The target is a BPL/LPL catalytic domain-containing protein from Planctomycetota.

Target sequence: MTNDTCLPPAEVLIDHLPMDGAFNMALDEALLELAAEREHSIVRIYRWSEPTVSLGCFQARTGPVPPQFRSLPTVRRLSGGGAILHDQELTYSVVLPAQHAARHNPSGLYATVHGALIRLLGDCGAAALLRADHDVRLAAIRDAANAATPPANAEPFLCFLRGDPNDVVHGTGSKIIGSAQRRRRGVILQHGSILLRTSALAADLPGIQDLVPNFLLAEFTERLPAAVAAAVADRWTVRDVTAAELQRAEDIRGRSA

Starting nanobody (VHH), numbered sequentially along the chain: DVQLVESGGGLVQAGGSLRVSCAASGRTSIIAIMGWFRQAPGKEREFVAAIIWFDGKTYYADSVKGRFTISRDSAKNTVYLQMNSLKPEDTAVYYCAASNTFDLRSLSEEDFYNYWGQGTQVTVSS

Predicted structure:
Amino acid sequence: MTNDTCLPPAEVLIDHLPMDGAFNMALDEALLELAAEREHSIVRIYRWSEPTVSLGCFQARTGPVPPQFRSLPTVRRLSGGGAILHDQELTYSVVLPAQHAARHNPSGLYATVHGALIRLLGDCGAAALLRADHDVRLAAIRDAANAATPPANAEPFLCFLRGDPNDVVHGTGSKIIGSAQRRRRGVILQHGSILLRTSALAADLPGIQDLVPNFLLAEFTERLPAAVAAAVADRWTVRDVTAAELQRAEDIRGRSA
Amino acid sequence: DVQLVESGGGLVQAGGSLRVSCAASGRTSIIAIMGWFRQAPGKEREFVAAIIWFDGKTYYADSVKGRFTISRDSAKNTVYLQMNSLKPEDTAVYYCAASNTFDLRSLSEEDFYNYWGQGTQVTVSS
């Protein structure tokens, strides 16, 4: 009597080409809808064909859009949180079926996936940790040197300029991975942005390659799908997106017109 | 589809070394695991070694541990089998295999692998 097979298997979708934001969001939604009738998880790593702003599903704009973003394509995510600039980054996505054990603690999935990403970052030369762990470490360093409080920030438009305990940060405190979820009848979508390089459109957000010049990006990119899959399953198959998945995404795009 | 082409087989004396290669082409992005099997005359094909494509971890049959090393060059989509301290019992046709599935419990099972090469002969003389 073992519990070894309680995790559903995963299927990892191949990312061949960067796609526009409308497609990327439509496919995330299609996979979430289809998961209601599936018993496997889906893992997807994808890129954006152009700089794009994504807004959280309940995000209200409380101020003007910063000028550098006004001409960019803008899409709305299914997940919560604030605005994300998608430029010089990789996006990961997991969709977990209702029978996945994560349904009992969905907020714990952030640490689970981010923990796997931190390990992979370390293997590739980038020391990173959860913001909660970094803040404890930073407080200890400050107490030893001098008690100086950083200035309070106004709530920035880009959510990568805001802190969350589950953010992945470099030792400098710079946020390099942030994620958000959507939950629907036990099914969970979690997706997140992994910053690779500073965007010209957001000069105050360094990426991994800016912080770690000798970072092994090719190895990281190659291993990333498996690292995410291993966080949520003990076996998986790599495959293409199916015609049915593409059709569902296309139907969703048509509804959003 | 994935195509696998082995090379480097040949004749070698007992105690010697030989390296075989397997180049993958086609839809190589779907490869999760690559491995080597071998078949001696009159025998069933048996597992030799496997490498997990994403992290480079390696697994070996007990009969070859310490003597054989599987490795990869991801830039060339190529996997190698370095065979040292060769014995007459290592004489076989060596087959490269690949799977689009990751499952550590199935690495030694022929049916786990979706794609196979044509094989390369290794002969170890006494």

All structures and effects on binding below were predicted by computer, and none was measured.

## Mutant 1: T101E

Once T101E was introduced into the starting binder, the predicted interaction weakened sharply. Thr101, in CDR3, had hydrogen-bonded to Thr237 on a target strand, whereas the mutant could not be placed reliably. A long, charged glutamate may fit poorly so close to that strand. The starting design remained the parent.

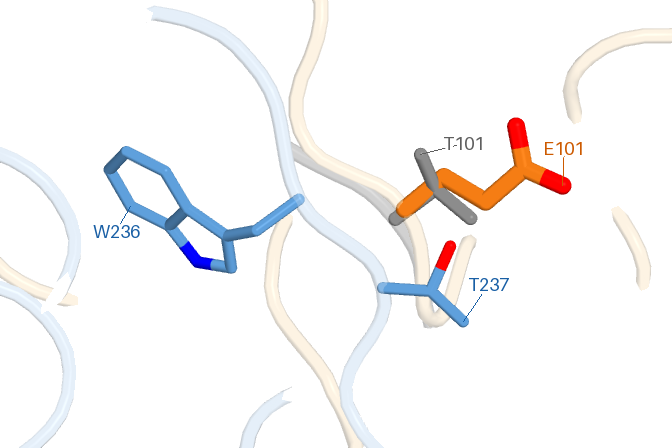
T101E near target Trp236 and Thr237, with the old side chain gray, the new one orange and target residues blue. In every panel, a dashed line is a polar contact in that particular model; the text goes by what most predictions agree on, which may be fewer bonds.

## Mutant 2: S29E

The binding prediction for S29E was a gain. Ser29, in CDR1, had only grazed target Ile14 and Val238, while glutamate packed against Ile14. No salt bridge appeared, so the benefit probably came from the longer side chain's reach. This mutant became the parent.

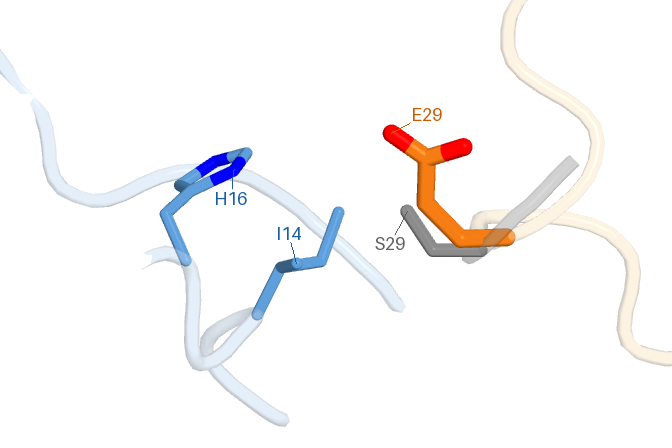
S29E beside target Ile14 and His16.

## Mutant 3: F102L and D103E

With F102L and D103E in CDR3, the binder was predicted to rank far below the parent. Phe102 had packed against target Asp234 and Trp236 and shared a backbone hydrogen bond with the latter. Asp103 had formed a salt bridge with target Arg235. No dependable binding mode emerged for the mutant. Removing the ring or lengthening the acid could each have spoiled the fit, and neither replacement was kept.

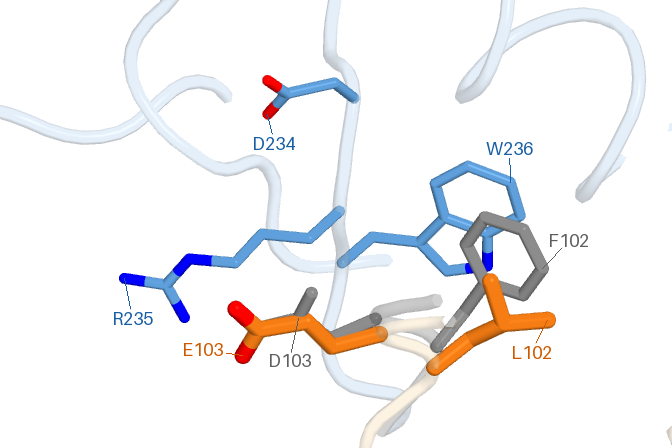
F102L and D103E with target Asp234, Arg235 and Trp236.

## Mutant 4: F54H and N100G

F54H and N100G rendered the binder less potent in the prediction. In CDR2, histidine still packed against target Ala226 and Trp236, as Phe54 had. In CDR3, Asn100 had made two hydrogen bonds to the backbone of target Val238, one from its own backbone, but glycine merely brushed the strand. Those lost bonds offered a likely explanation, although the more polar histidine may also have contributed. Both replacements were dropped.

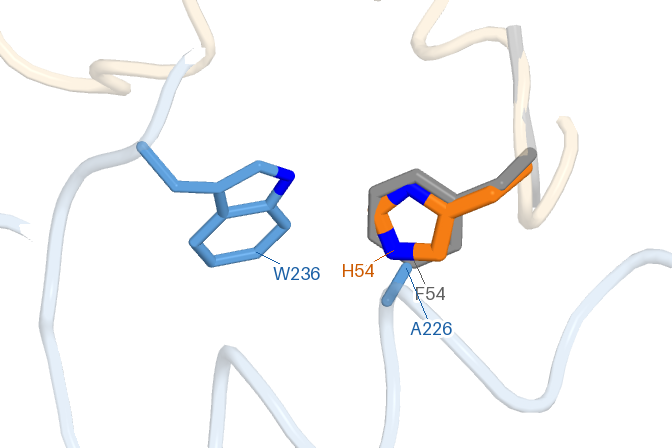
F54H next to target Ala226 and Trp236.

## Mutant 5: D103Q

Once D103Q was introduced, the modelled interaction weakened. Glutamine still lay against target Arg235 but, being neutral, could not keep the salt bridge made by the binder's Asp103. This suggested that the charge added something beyond packing. Aspartate stayed.

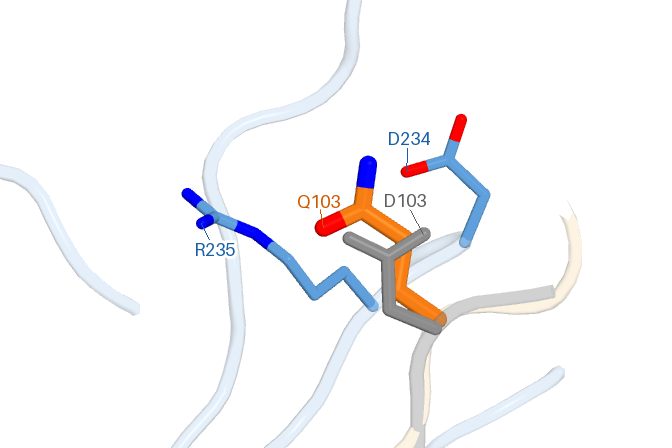
D103Q with target Asp234 and Arg235.

## Mutant 6: F102P

The computed call for F102P was a large loss. The binder's Phe102 had both packed on target Trp236 and paired with its backbone, and the mutant had no well-defined position on the target. Proline lacks an aromatic ring and a backbone NH, so it plausibly undermined both roles. The parent was retained.

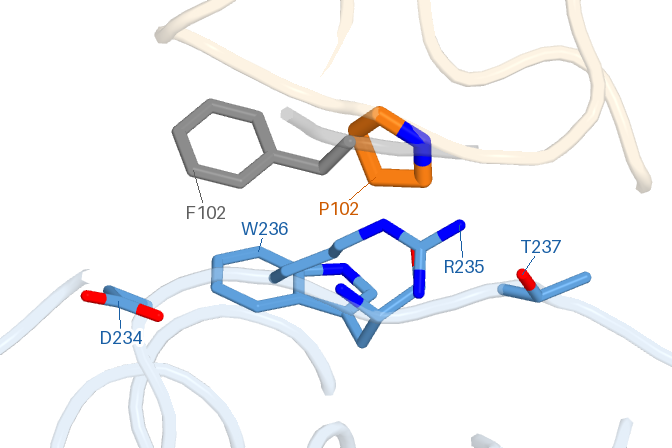
F102P, laid onto the parent's pose, with target Asp234, Arg235, Trp236 and Thr237.

## Mutant 7: F102Y and F112L

With F102Y and F112L, both in CDR3, the binder likely ranked above the parent in modelled binding. Tyrosine preserved the packing and backbone bond with target Trp236, though it no longer packed on Asp234. Neither residue at binder position 112 touched the target consistently. Elsewhere, the binder's Phe54 gained packing against target Arg223. A small shift in loop seating may have helped, but neither replacement could be credited alone. Both were carried forward.

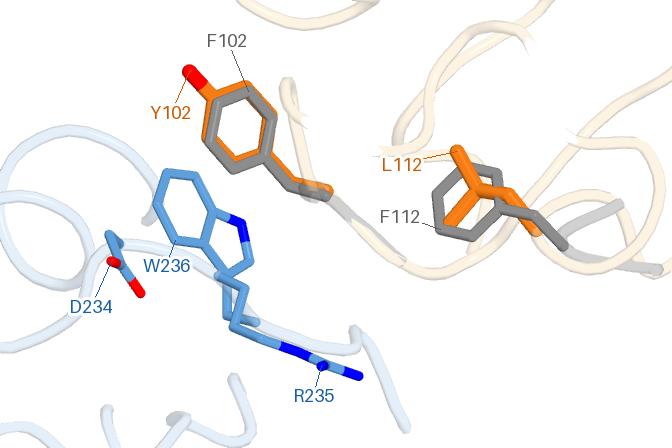
F102Y and F112L, with target Asp234, Arg235 and Trp236.

## Mutant 8: D103R

D103R made the binder far less potent in the model. It put a positive charge where the binder's Asp103 had paired with target Arg235, and the complex could no longer be modelled with confidence. Repulsion and added bulk were the likely causes. At this position, the neutral replacement had hurt and the positive one hurt more. The parent stood.

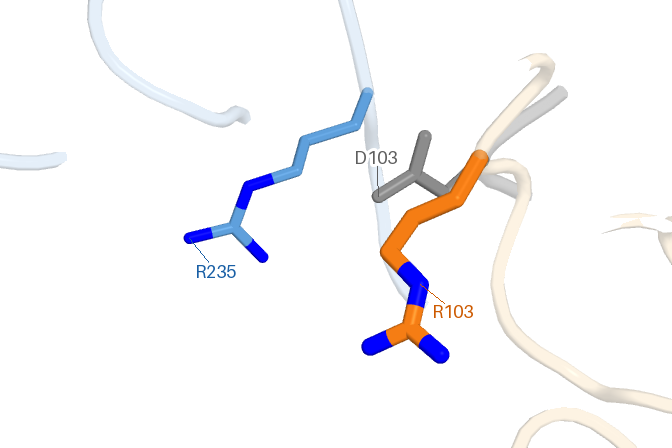
D103R beside target Arg235.

## Mutant 9: L104P

After L104P was introduced into CDR3, the predicted interaction persisted essentially unaltered. Leu104 had made no lasting target contact, and proline only skimmed target Asp234. The binder's Phe54 lost its packing on Arg223, and Asp103 lost its salt bridge to Arg235. Given the earlier results at position 103, the contacts did not explain why this cost so little. Proline was not adopted.

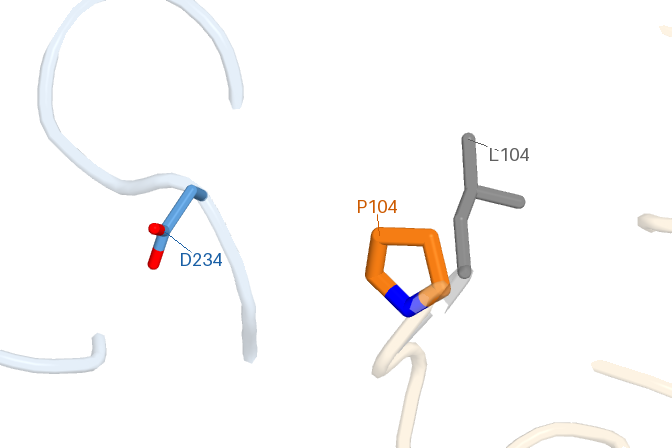
L104P near target Asp234.

## Mutant 10: I52V

The binding prediction for I52V was no appreciable change. Neither side chain at this CDR2 position contacted the target steadily, which probably made trimming one carbon harmless. The contact between binder Phe54 and target Arg223 again vanished, suggesting it was dispensable. The parent kept Ile52.

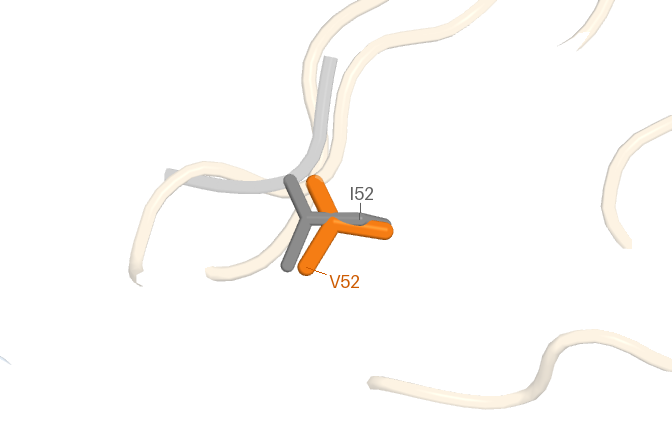
I52V, with no target residue close enough to be drawn.

## Mutant 11: D55S and Y102F

With D55S and Y102F, the binder was expected to rank below the parent. Asp55, in CDR2, had lightly touched target Arg223, but serine made no regular contact, and Phe54 also left that arginine. Phe102 kept tyrosine's packing and backbone bond with target Trp236. The loss might have reflected weaker attraction to Arg223, the missing tyrosine hydroxyl, or both. Neither replacement was kept.

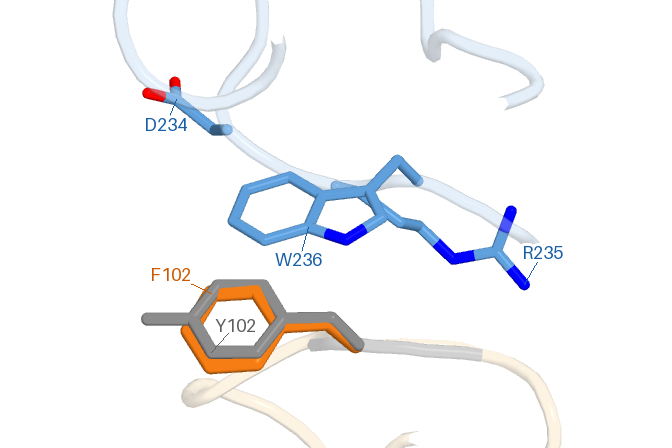
Y102F with target Asp234, Arg235 and Trp236.

## Mutant 12: T101V and R105Q

T101V and R105Q, both in CDR3, left the binder's predicted potency about the same. Valine traded threonine's hydrogen bond to target Thr237 for packing against Arg235 and Thr237. Glutamine gave up the salt bridge that Arg105 had made with target Asp234 in this parent. Unless opposing effects cancelled, neither polar contact was essential. Valine closely resembles threonine in shape, so compactness may have mattered most at position 101. The parent was unchanged.

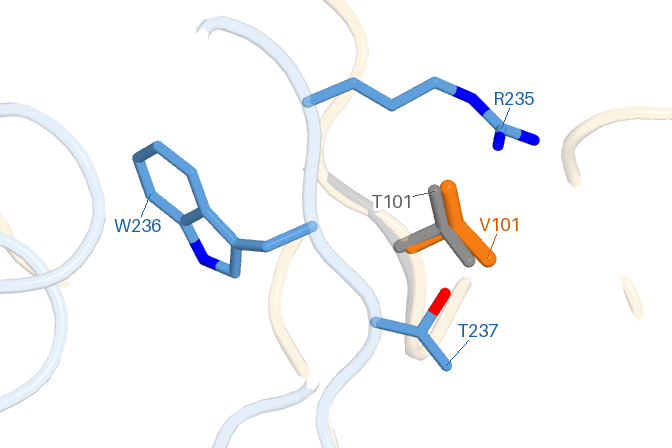
T101V alongside target Arg235, Trp236 and Thr237.

## Mutant 13: E29Y and I30L

Once E29Y and I30L were introduced into CDR1, the modelled interaction strengthened. Glu29 had packed only on target Ile14. Tyrosine also reached His16 and Asp240, hydrogen-bonding to the latter. At binder position 30, packing moved from Ile14 to target Val238 and Arg239, while Phe54 lost its contact with Arg223.

Tyrosine offers a broad ring and a hydrogen-bond donor, which seemed to suit this mixed hydrophobic and polar patch. The wider coverage probably explained the gain, though the two replacements were not separated. This mutant became the parent.

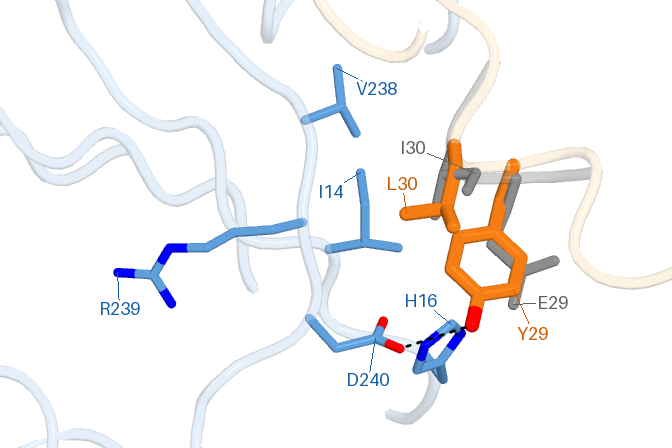
E29Y and I30L with target Ile14, His16, Val238, Arg239 and Asp240.

## Mutant 14: N100I and T101Y

The predicted call for N100I with T101Y was a heavy loss. The binder's Asn100 and Thr101 had hydrogen-bonded to target Val238 and Thr237, respectively, and the mutant found no convincing placement. Isoleucine has no side-chain group for hydrogen bonding, and tyrosine may have been too bulky to lie against the strand. The pair was discarded.

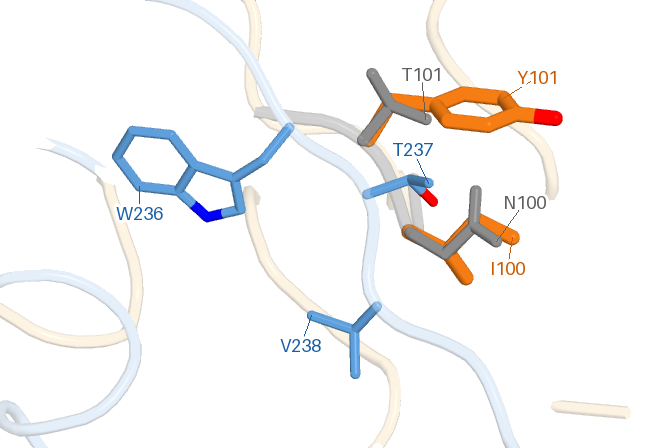
N100I and T101Y by target Trp236, Thr237 and Val238.

## Mutant 15: Y29D and Y102R

With Y29D and Y102R, the binder fell far below the parent in predicted binding. Tyr29 had covered target Ile14, His16 and Asp240, and Tyr102 had rested on Trp236. The mutant's position on the target was too uncertain to read contacts from. Both rings were gone, and the new charges may have been repelled, Asp29 by target Asp240 and Arg102 by target Arg235. Both tyrosines stayed.

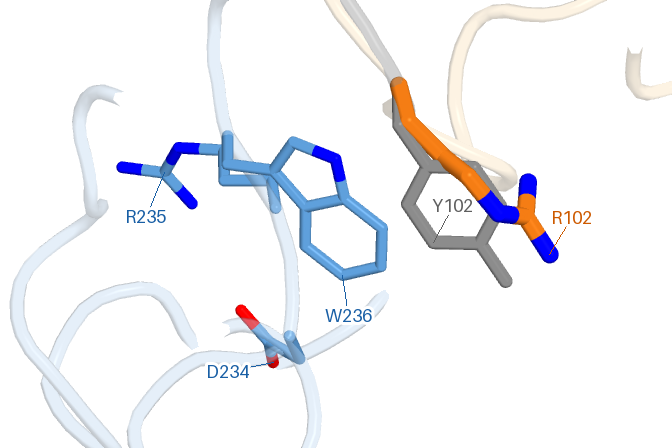
Y102R, laid onto the parent's pose, with target Asp234, Arg235 and Trp236.

## Mutant 16: N100V and R105L

N100V and R105L rendered the binder less potent, as modelled. Valine kept the backbone-to-backbone bond with target Val238 but lost the second bond, made by asparagine's side chain. Arg105 had only grazed target Asp234 and Arg235 in this parent, and leucine made no persistent contact. The missing amide seemed the likelier cause, although position 100 was never changed alone. Neither replacement was carried forward.

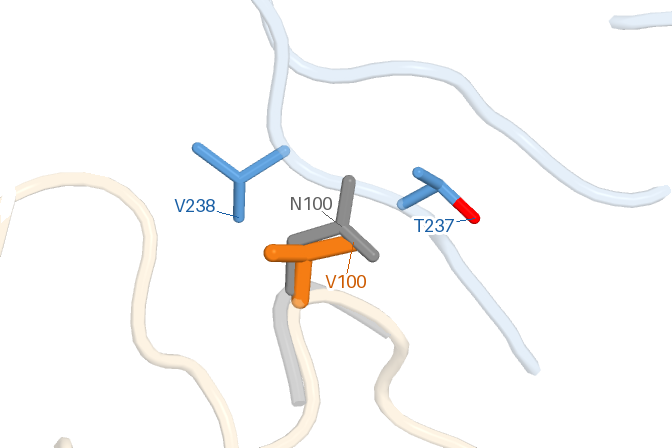
N100V next to target Thr237 and Val238.

## Mutant 17: F54K

Once F54K was introduced, the computed interaction weakened. The binder's Phe54 had packed against Ala226, on a target helix, and against Trp236. Lysine left both and lay against Glu222 without forming a salt bridge. This patch apparently preferred a hydrophobic ring, in keeping with the earlier histidine-containing mutant. Phe54 was retained.

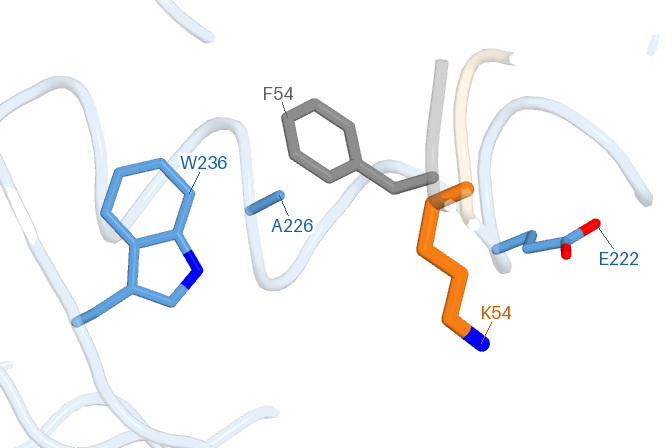
F54K with target Glu222, Ala226 and Trp236.

## The resulting design

Mutant 13 was the best design overall, carrying S29Y, I30L, F102Y and F112L relative to the start. Its interface was modelled with confidence, and its predicted binding ranked far above that of the starting nanobody.

Final sequence: DVQLVESGGGLVQAGGSLRVSCAASGRTYLIAIMGWFRQAPGKEREFVAAIIWFDGKTYYADSVKGRFTISRDSAKNTVYLQMNSLKPEDTAVYYCAASNTYDLRSLSEEDLYNYWGQGTQVTVSS

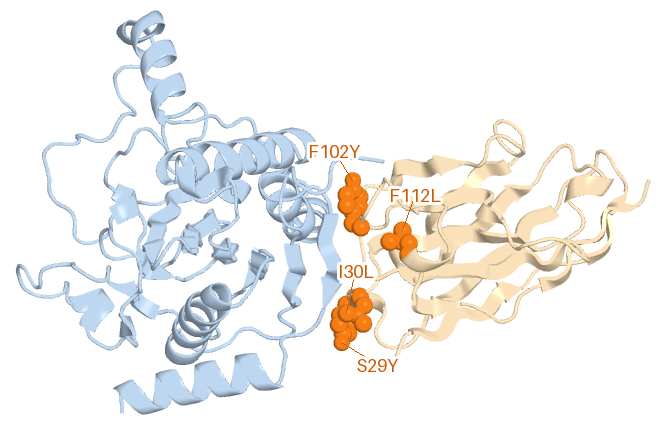
The final complex, with the target pale blue, the binder pale orange and side chains that differ from the start as orange spheres.

## What the target wanted

The predictions favored a CDR3 laid along the target strand from Arg235 to Val238, held by backbone hydrogen bonds from binder positions 100 and 102. They favored asparagine at 100 for its extra bond to Val238, a compact threonine or valine at 101, an aromatic ring at 102 against Trp236, and aspartate at 103 facing Arg235. Tyrosine at 102 was present in the best design, although its advantage over phenylalanine was never isolated.

Around that core, the predictions favored Tyr29 and Leu30 in CDR1, together covering target Ile14, His16 and Val238 through Asp240, and Phe54 in CDR2 against Ala226 and Trp236. The binder's Arg27 and framework Arg72 formed salt bridges with target Asp240 and Glu222, respectively, but were never varied. Binder positions 52, 104 and 105 appeared more tolerant.

The changes to avoid, on these predictions, were glutamate at binder position 101, proline at 102, glutamine or arginine at 103, and lysine at 54. Evidence from paired replacements also argued against losing the amide at 100, adding bulk at 101, or giving up the rings at 29 and 102.